The target is a glutathione peroxidase from Agaricomycetes: MTRADIKERVDKIIEENKVAVFSKSYCPYCMKAKKLLQNNYSDVQTTVLELDTENDGAQIQDYLQEKSGQRTVPNIFIGQKHIGGSSDLADLENEGKLKALMA

The starting binder is an antibody Fv: VH: EVKLVESGGGLVQPGGSLTLSCATSGFTFDDYLMYWVRQTPEKRLEWVAYIWPLGDEIYYSDAVKGRFTISRDNAKNTLFLQMSRLKSEDTAVYYCARGYGAALDYWGQGTSVTVSS VL: DVVMTQTPLSLPVSLGDQASISCRSSQSVPTNFFFNTLHWYLQKPGQSPKLLIYKISDRFSGVPDRFSGSGSGTDFTLKISRVEAEDLGVYFCSQSNSDFTFTFGGGTKLEIK

Binder residues carry the prefix H: (heavy chain) or L: (light chain), and target residues have none. Numbering runs sequentially along each chain and follows no antibody scheme. Every structure and every change in binding here is a prediction, not a measurement.

The site is a loop around Y26 and the helix that follows it. In the starting model, H:Y32 and H:Y100 lie against Y26, while H:L33, H:W52 and H:P53 gather around P28, with the last two also reaching Y29. H:E57 forms a salt bridge with K32. Farther along the helix, L:F34, L:F35, L:S98 and L:F100 cover M31, K34, K35 and Q38.

## Mutant 1: two light-chain aspartates

With L:F33D and L:S98D, computed binding goes up. Position L:33, in CDR-L1, has no stable contact before or after. In CDR-L3, L:S98 packs against K35 and hydrogen-bonds to it through the backbone, whereas the aspartate only grazes it. Across the interface, H:L54 and H:D56 settle against Y29, the latter with a hydrogen bond.

Extra negative charge may suit this lysine-rich helix, though the contacts at the substituted positions don't explain the gain. This becomes the working design.

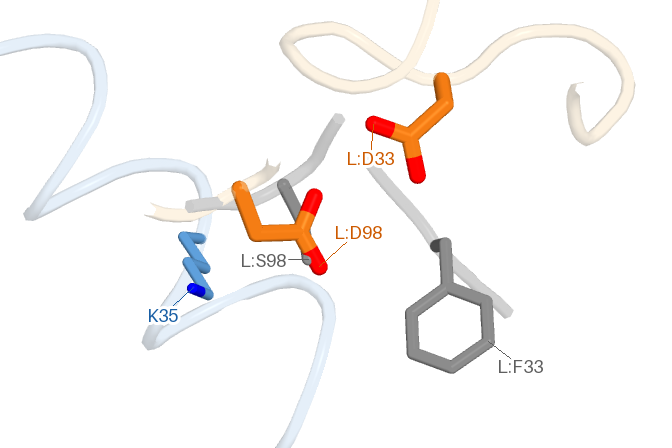
L:S98D and L:F33D with target K35; close-ups show old side chains in gray, new ones in orange and target residues in blue. These views use one predicted model apiece and draw its polar contacts as dashes; some don't hold up in repeat predictions, and the text doesn't count them.

## Mutant 2: aliphatic residues in CDR-L3

The pair L:D98V and L:F100L is predicted to be harmful. Valine, like the aspartate, hardly reaches K35. L:F100 rests on P28 and M31, but leucine only brushes M31. Losing the ring's broad nonpolar surface is a likely cost, and the lost charge may add to it. The working design stays.

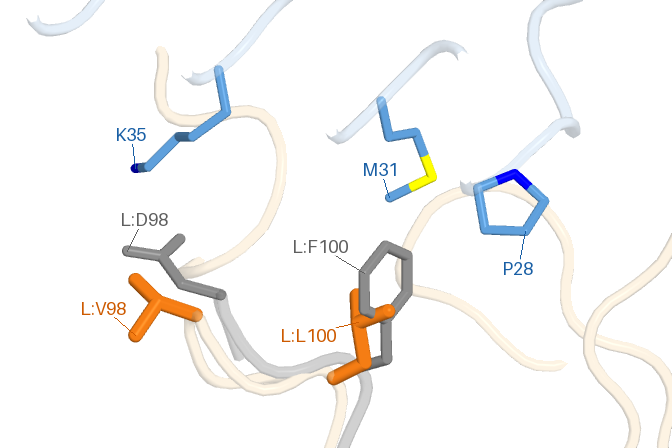
L:F100L and L:D98V with target P28, M31 and K35.

## Mutant 3: a lysine and two serines

H:L54K, H:G101S and L:P30S leave computed binding about the same. Lysine packs on Y29 as leucine did, presumably using its hydrocarbon stem. In CDR-H3, H:G101 only skims S25, Y26 and M31, while serine hydrogen-bonds to S25, including its backbone. L:30 stays off the target. The new bonds bring no net gain, perhaps because they merely replace bonds to water, and nothing is carried forward.

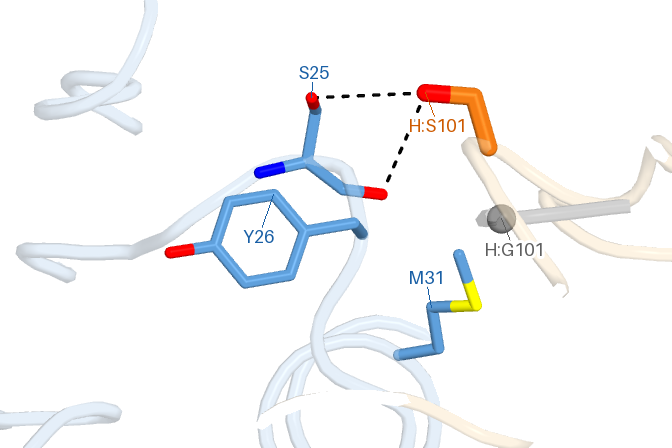
H:G101S with target S25, Y26 and M31.

## Mutant 4: resizing three hydrophobic residues

The mutant with H:L33W, H:L54F and L:F100V is predicted to bind far more weakly. It has no reliable modelled pose, so its contacts can't be read. The two leucines had packed on P28 and Y29. Larger rings may crowd those residues, while valine probably leaves a gap over P28 and M31. All three substitutions are dropped.

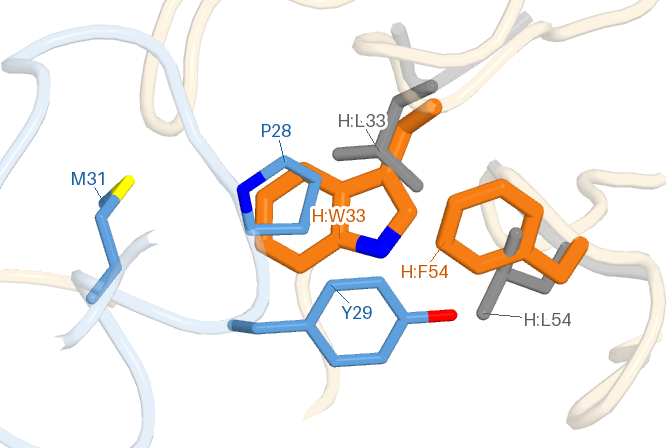
H:L33W and H:L54F with target P28, Y29 and M31.

## Mutant 5: positions H:32, H:101 and L:100

Computed binding goes down sharply with H:Y32I, H:G101L and L:F100G. Again, the binder can't be placed with confidence. It gives up one ring against Y26 and another against P28 and M31, and adds bulk where glycine sat close to the target loop. Any of these could be responsible, and none is kept.

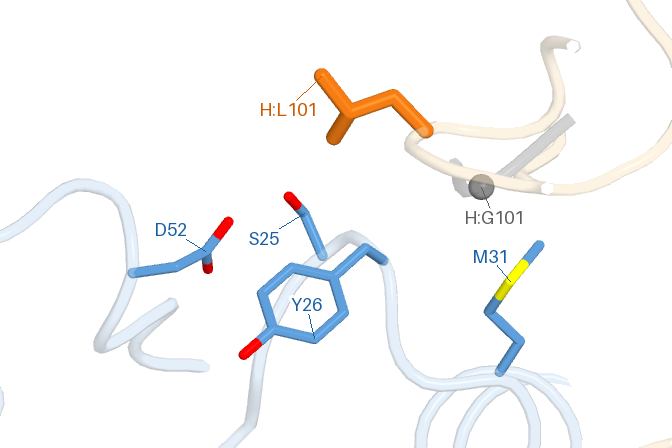
H:G101L, with the mutant laid onto the working design's pose, beside target S25, Y26, M31 and D52.

## Mutant 6: tyrosine, arginine and proline

H:D56Y, H:Y100R and L:F100P together are predicted to be very harmful. The pose is too uncertain to interpret, but the old contacts show what is at stake: H:D56 hydrogen-bonds to Y29, H:Y100 packs on Y26, and L:F100 covers P28 and M31. Proline may also distort CDR-L3. The working design is unchanged.

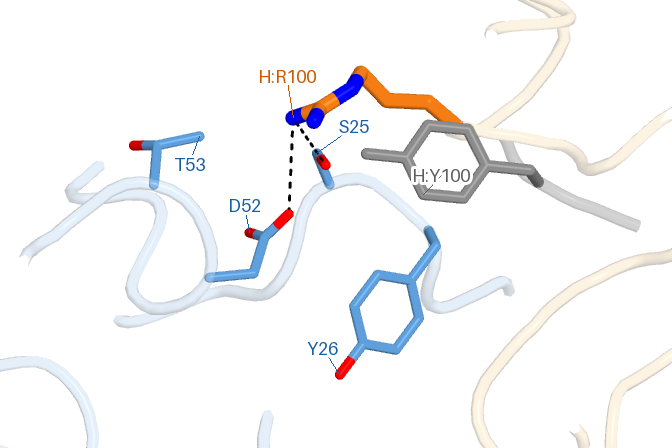
H:Y100R with target S25, Y26, D52 and T53.

## Mutant 7: two glutamates and a leucine

With H:D31E, H:A102L and L:F34E, computed binding goes up by a large margin. In CDR-H1, H:D31 only grazed Y26 and P28. Glutamate, one carbon longer, forms a salt bridge with K24 and a hydrogen bond with Y26. H:L102 packs on M31, which alanine scarcely reached.

L:E34 turns phenylalanine's packing against K34 into a salt bridge, although it also lies near the target's like-charged E50. Neighboring L:F35 now packs on K34. Each substitution makes chemical sense, so the credit is shared, and all three enter the working design.

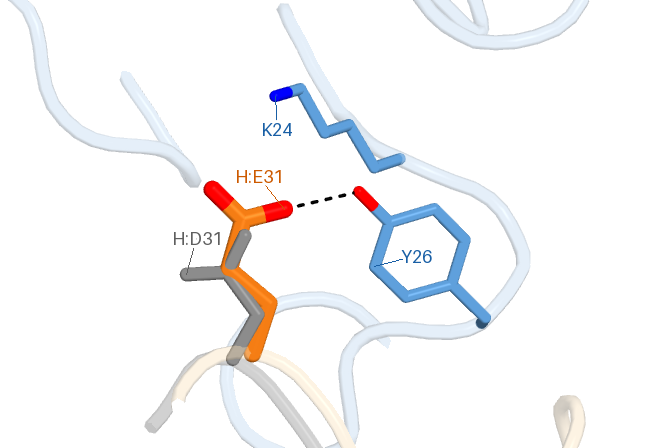
H:D31E with target K24 and Y26.

## Mutant 8: positions H:28, H:103 and L:30

Adding H:T28D, H:A103E and L:P30S gives a design predicted to bind more tightly. None of these positions holds a steady contact before or after, so direct contacts offer no explanation. Longer-range attraction to the site's lysines, or a subtle change in loop shape, might contribute. All three are carried forward.

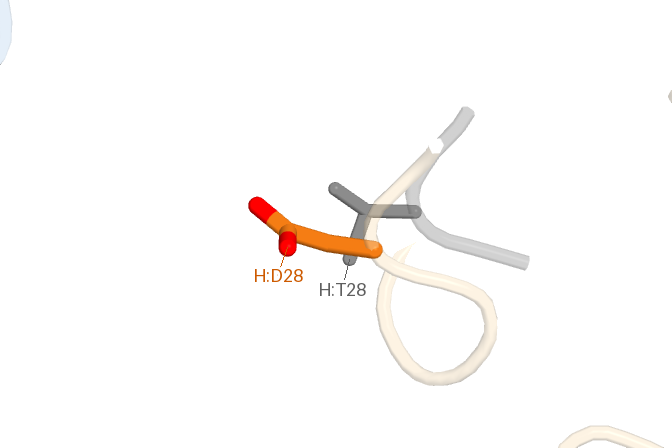
H:T28D, with no target residue close enough to draw.

## Mutant 9: small hydroxyl residues in the light chain

L:T37S and L:F102T are predicted to be harmless, with no real gain either. Neither the old nor the new side chains engage the target, which fits the flat result. The working design keeps L:T37 and L:F102.

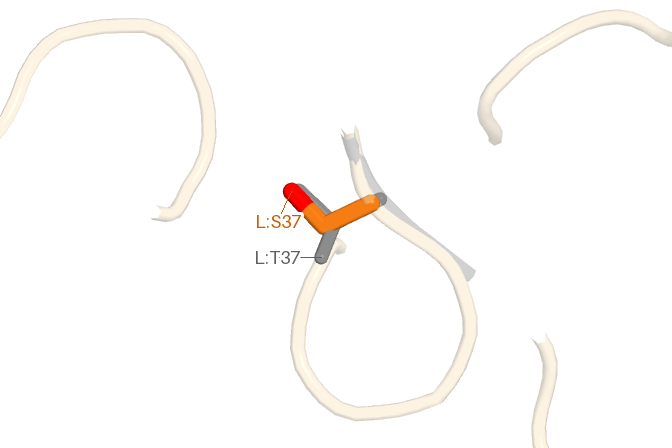
L:T37S, with no target residue close enough to draw.

## Mutant 10: CDR-H1 and CDR-L1

The combination of H:Y32P, L:E34D and L:F35Y makes computed binding go down steeply. Proline loses the tyrosine's packing on Y26 and only brushes P28. Aspartate loses the K34 salt bridge, probably because it is too short. L:Y35 gains a hydrogen bond to the M31 backbone and still packs on M31 and K35, but lets go of K34 and Q38.

A backbone-to-backbone hydrogen bond that H:G101 now makes with Y26 in the working design also disappears. The mutant is set aside.

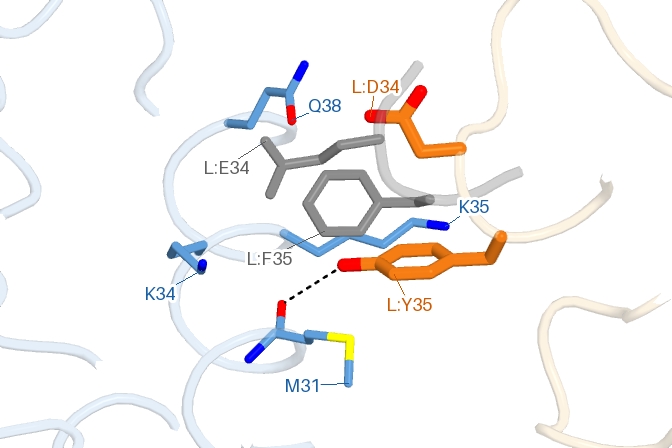
L:F35Y and L:E34D with target M31, K34, K35 and Q38.

## Mutant 11: three larger side chains

H:E31Y, H:G101M and L:D98W are predicted to be strongly harmful. Tyrosine gives up the bonds to K24 and Y26. Methionine packs on S25, Y26 and M31, but glycine's backbone hydrogen bond is gone. L:D98 has by now formed a salt bridge with K35, and tryptophan retains only the packing.

H:Y32 also leaves Y26, and H:Y100 loses the hydrogen bond it makes to D52 in the working design. Bulk seems a poor trade for well-placed polar bonds, and the substitutions are discarded.

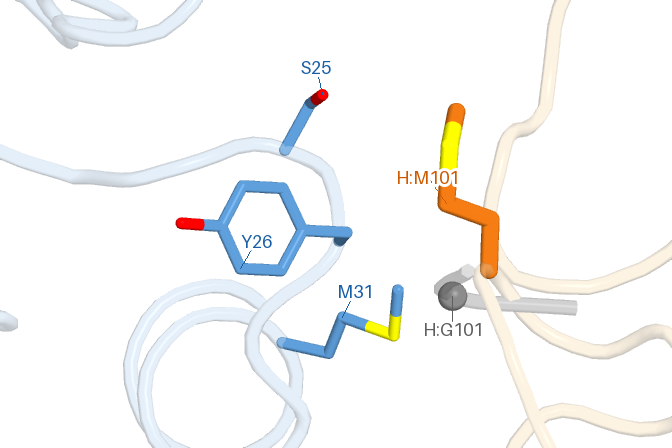
H:G101M with target S25, Y26 and M31.

## Mutant 12: CDR-H2 and CDR-H3

With H:P53F, H:G99R and H:Y100T, the binder is predicted to bind much more weakly. No trustworthy pose emerges. H:P53 had fitted against P28 and Y29, and H:G99 lay just beside Y26, so large replacements may not fit. Threonine is probably too short to match the reach of H:Y100 to Y26 and D52. The working design stands.

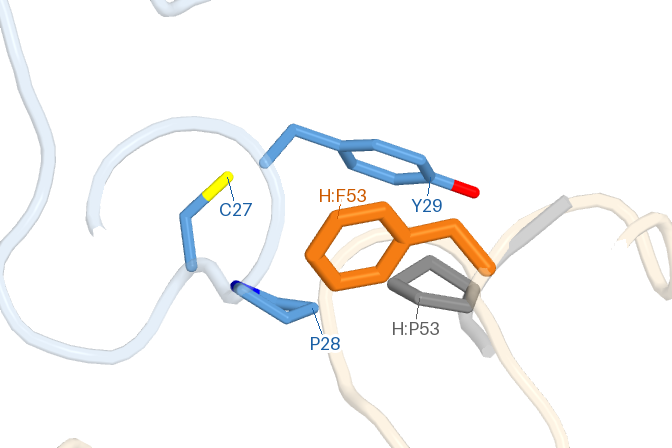
H:P53F, with the mutant laid onto the working design's pose, beside target C27, P28 and Y29.

## Mutant 13: around P28 and Y29

Computed binding goes far down with H:L33F, H:P53F and H:L54G. This pose is also unreliable. Two new rings may overfill the space around P28. In the working design, H:L54 both packs on Y29 and hydrogen-bonds to it through the backbone, and glycine has no side chain to supply that packing. Nothing is kept.

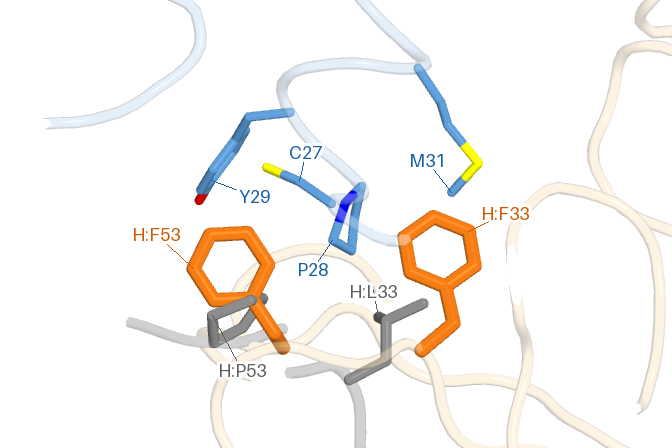
H:P53F and H:L33F with target C27, P28, Y29 and M31.

## Mutant 14: isoleucine, serine and asparagine

The substitutions H:L54I, H:D56S and H:G99N are predicted to be very harmful. Isoleucine, which branches closer to the backbone than leucine, loses the hydrogen bond and most of the contact with Y29. Serine keeps the aspartate's hydrogen bond to Y29 but not its packing. Asparagine only skims Y26, as glycine did, and the H:G101 backbone bond is lost. The grip on both target tyrosines appears to loosen, and the working design stays.

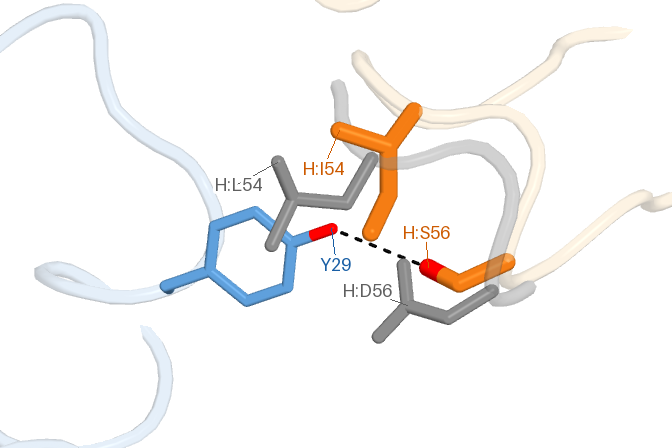
H:D56S and H:L54I with target Y29.

## Mutant 15: two isoleucines and a glycine

H:L33I, L:E34G and L:F35I yield a mutant predicted to bind more weakly. H:I33 still packs on P28. Glycine, however, removes the K34 salt bridge, and L:I35 holds none of the phenylalanine's contacts with M31, K34, K35 and Q38. That points to CDR-L1 as the likelier source of the loss. The mutant is not adopted.

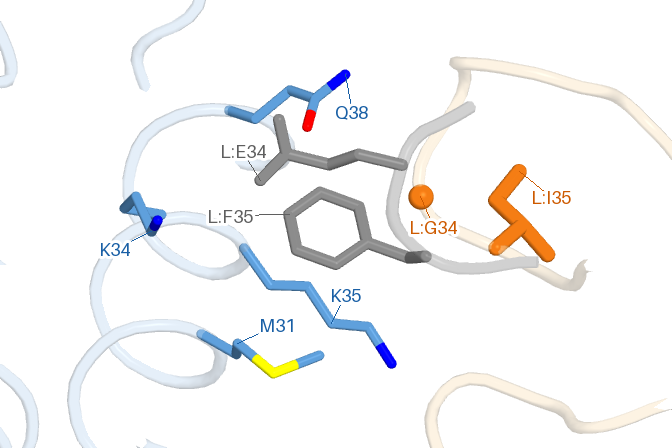
L:F35I and L:E34G with target M31, K34, K35 and Q38.

## Mutant 16: one change in each heavy-chain CDR

With H:E31D, H:W52F and H:G101M, computed binding goes down a long way. Aspartate packs on Y26 but loses the hydrogen bond to it and the salt bridge to K24. Phenylalanine preserves tryptophan's contacts with P28, Y29 and K32. Methionine touches S25 at the expense of the Y26 backbone bond.

L:F100 picks up K32, while H:Y100 releases D52. The lost polar bonds look like the main cost, and the working design is retained.

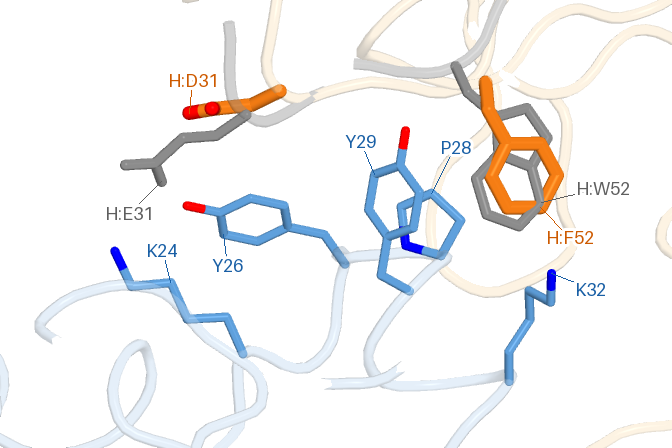
H:W52F and H:E31D with target K24, Y26, P28, Y29 and K32.

## Mutant 17: aspartate, isoleucine and histidine

The mutant carrying H:E31D, H:G101I and L:F100H is predicted to bind far more weakly. Aspartate again misses K24. Isoleucine packs on S25, Y26 and M31 without glycine's backbone bond, and the more polar histidine only grazes P28 and M31. H:L102 also loses M31 and L:E34 loses K34, suggesting a shift across the interface. These substitutions are dropped.

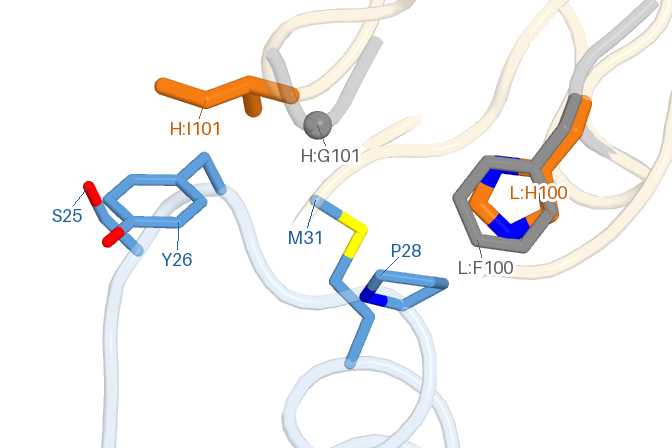
H:G101I and L:F100H with target S25, Y26, P28 and M31.

## The resulting design

The best design overall is mutant 8: VH: EVKLVESGGGLVQPGGSLTLSCATSGFDFDEYLMYWVRQTPEKRLEWVAYIWPLGDEIYYSDAVKGRFTISRDNAKNTLFLQMSRLKSEDTAVYYCARGYGLELDYWGQGTSVTVSS VL: DVVMTQTPLSLPVSLGDQASISCRSSQSVSTNDEFNTLHWYLQKPGQSPKLLIYKISDRFSGVPDRFSGSGSGTDFTLKISRVEAEDLGVYFCSQSNDDFTFTFGGGTKLEIK

It carries H:T28D, H:D31E, H:A102L, H:A103E, L:P30S, L:F33D, L:F34E and L:S98D. It is predicted to bind far more tightly than the starting Fv, with a confidently modelled interface.

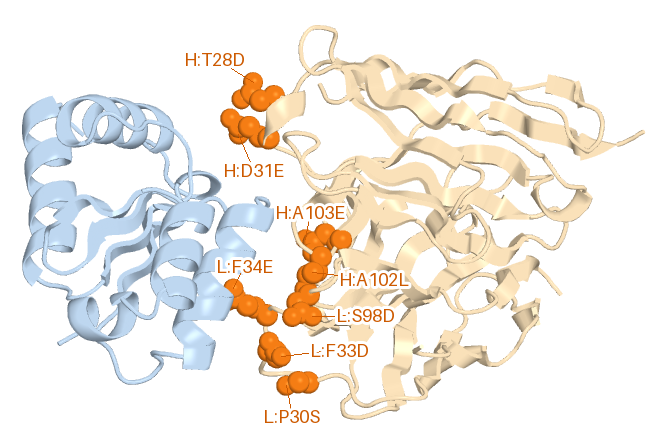
The final complex, with the target in pale blue, the binder in pale orange and the side chains that differ from the start as orange spheres.

## What this target wants

The predictions favor a closely fitted nonpolar center. H:Y32 and H:Y100 cover Y26, with H:Y100 also bonding to D52. H:L33, H:W52, H:P53 and H:L54 surround P28 and Y29, helped by a hydrogen bond from H:D56. Leucine at H:102 and phenylalanines at L:35 and L:100 cover M31.

Around that center, they favor acids facing the target's lysines: H:E31 for K24, H:E57 for K32, L:E34 for K34 and L:D98 for K35. At H:31 and L:34, glutamate makes salt bridges that aspartate misses.

The models argue against bulk at H:101, where glycine bonds to the Y26 backbone and serine appears tolerated. They also disfavor large rings at H:33 and H:53, and replacing L:F35 or L:F100. Because the substitutions always came in groups, these preferences are inferred from recurring patterns rather than isolated effects.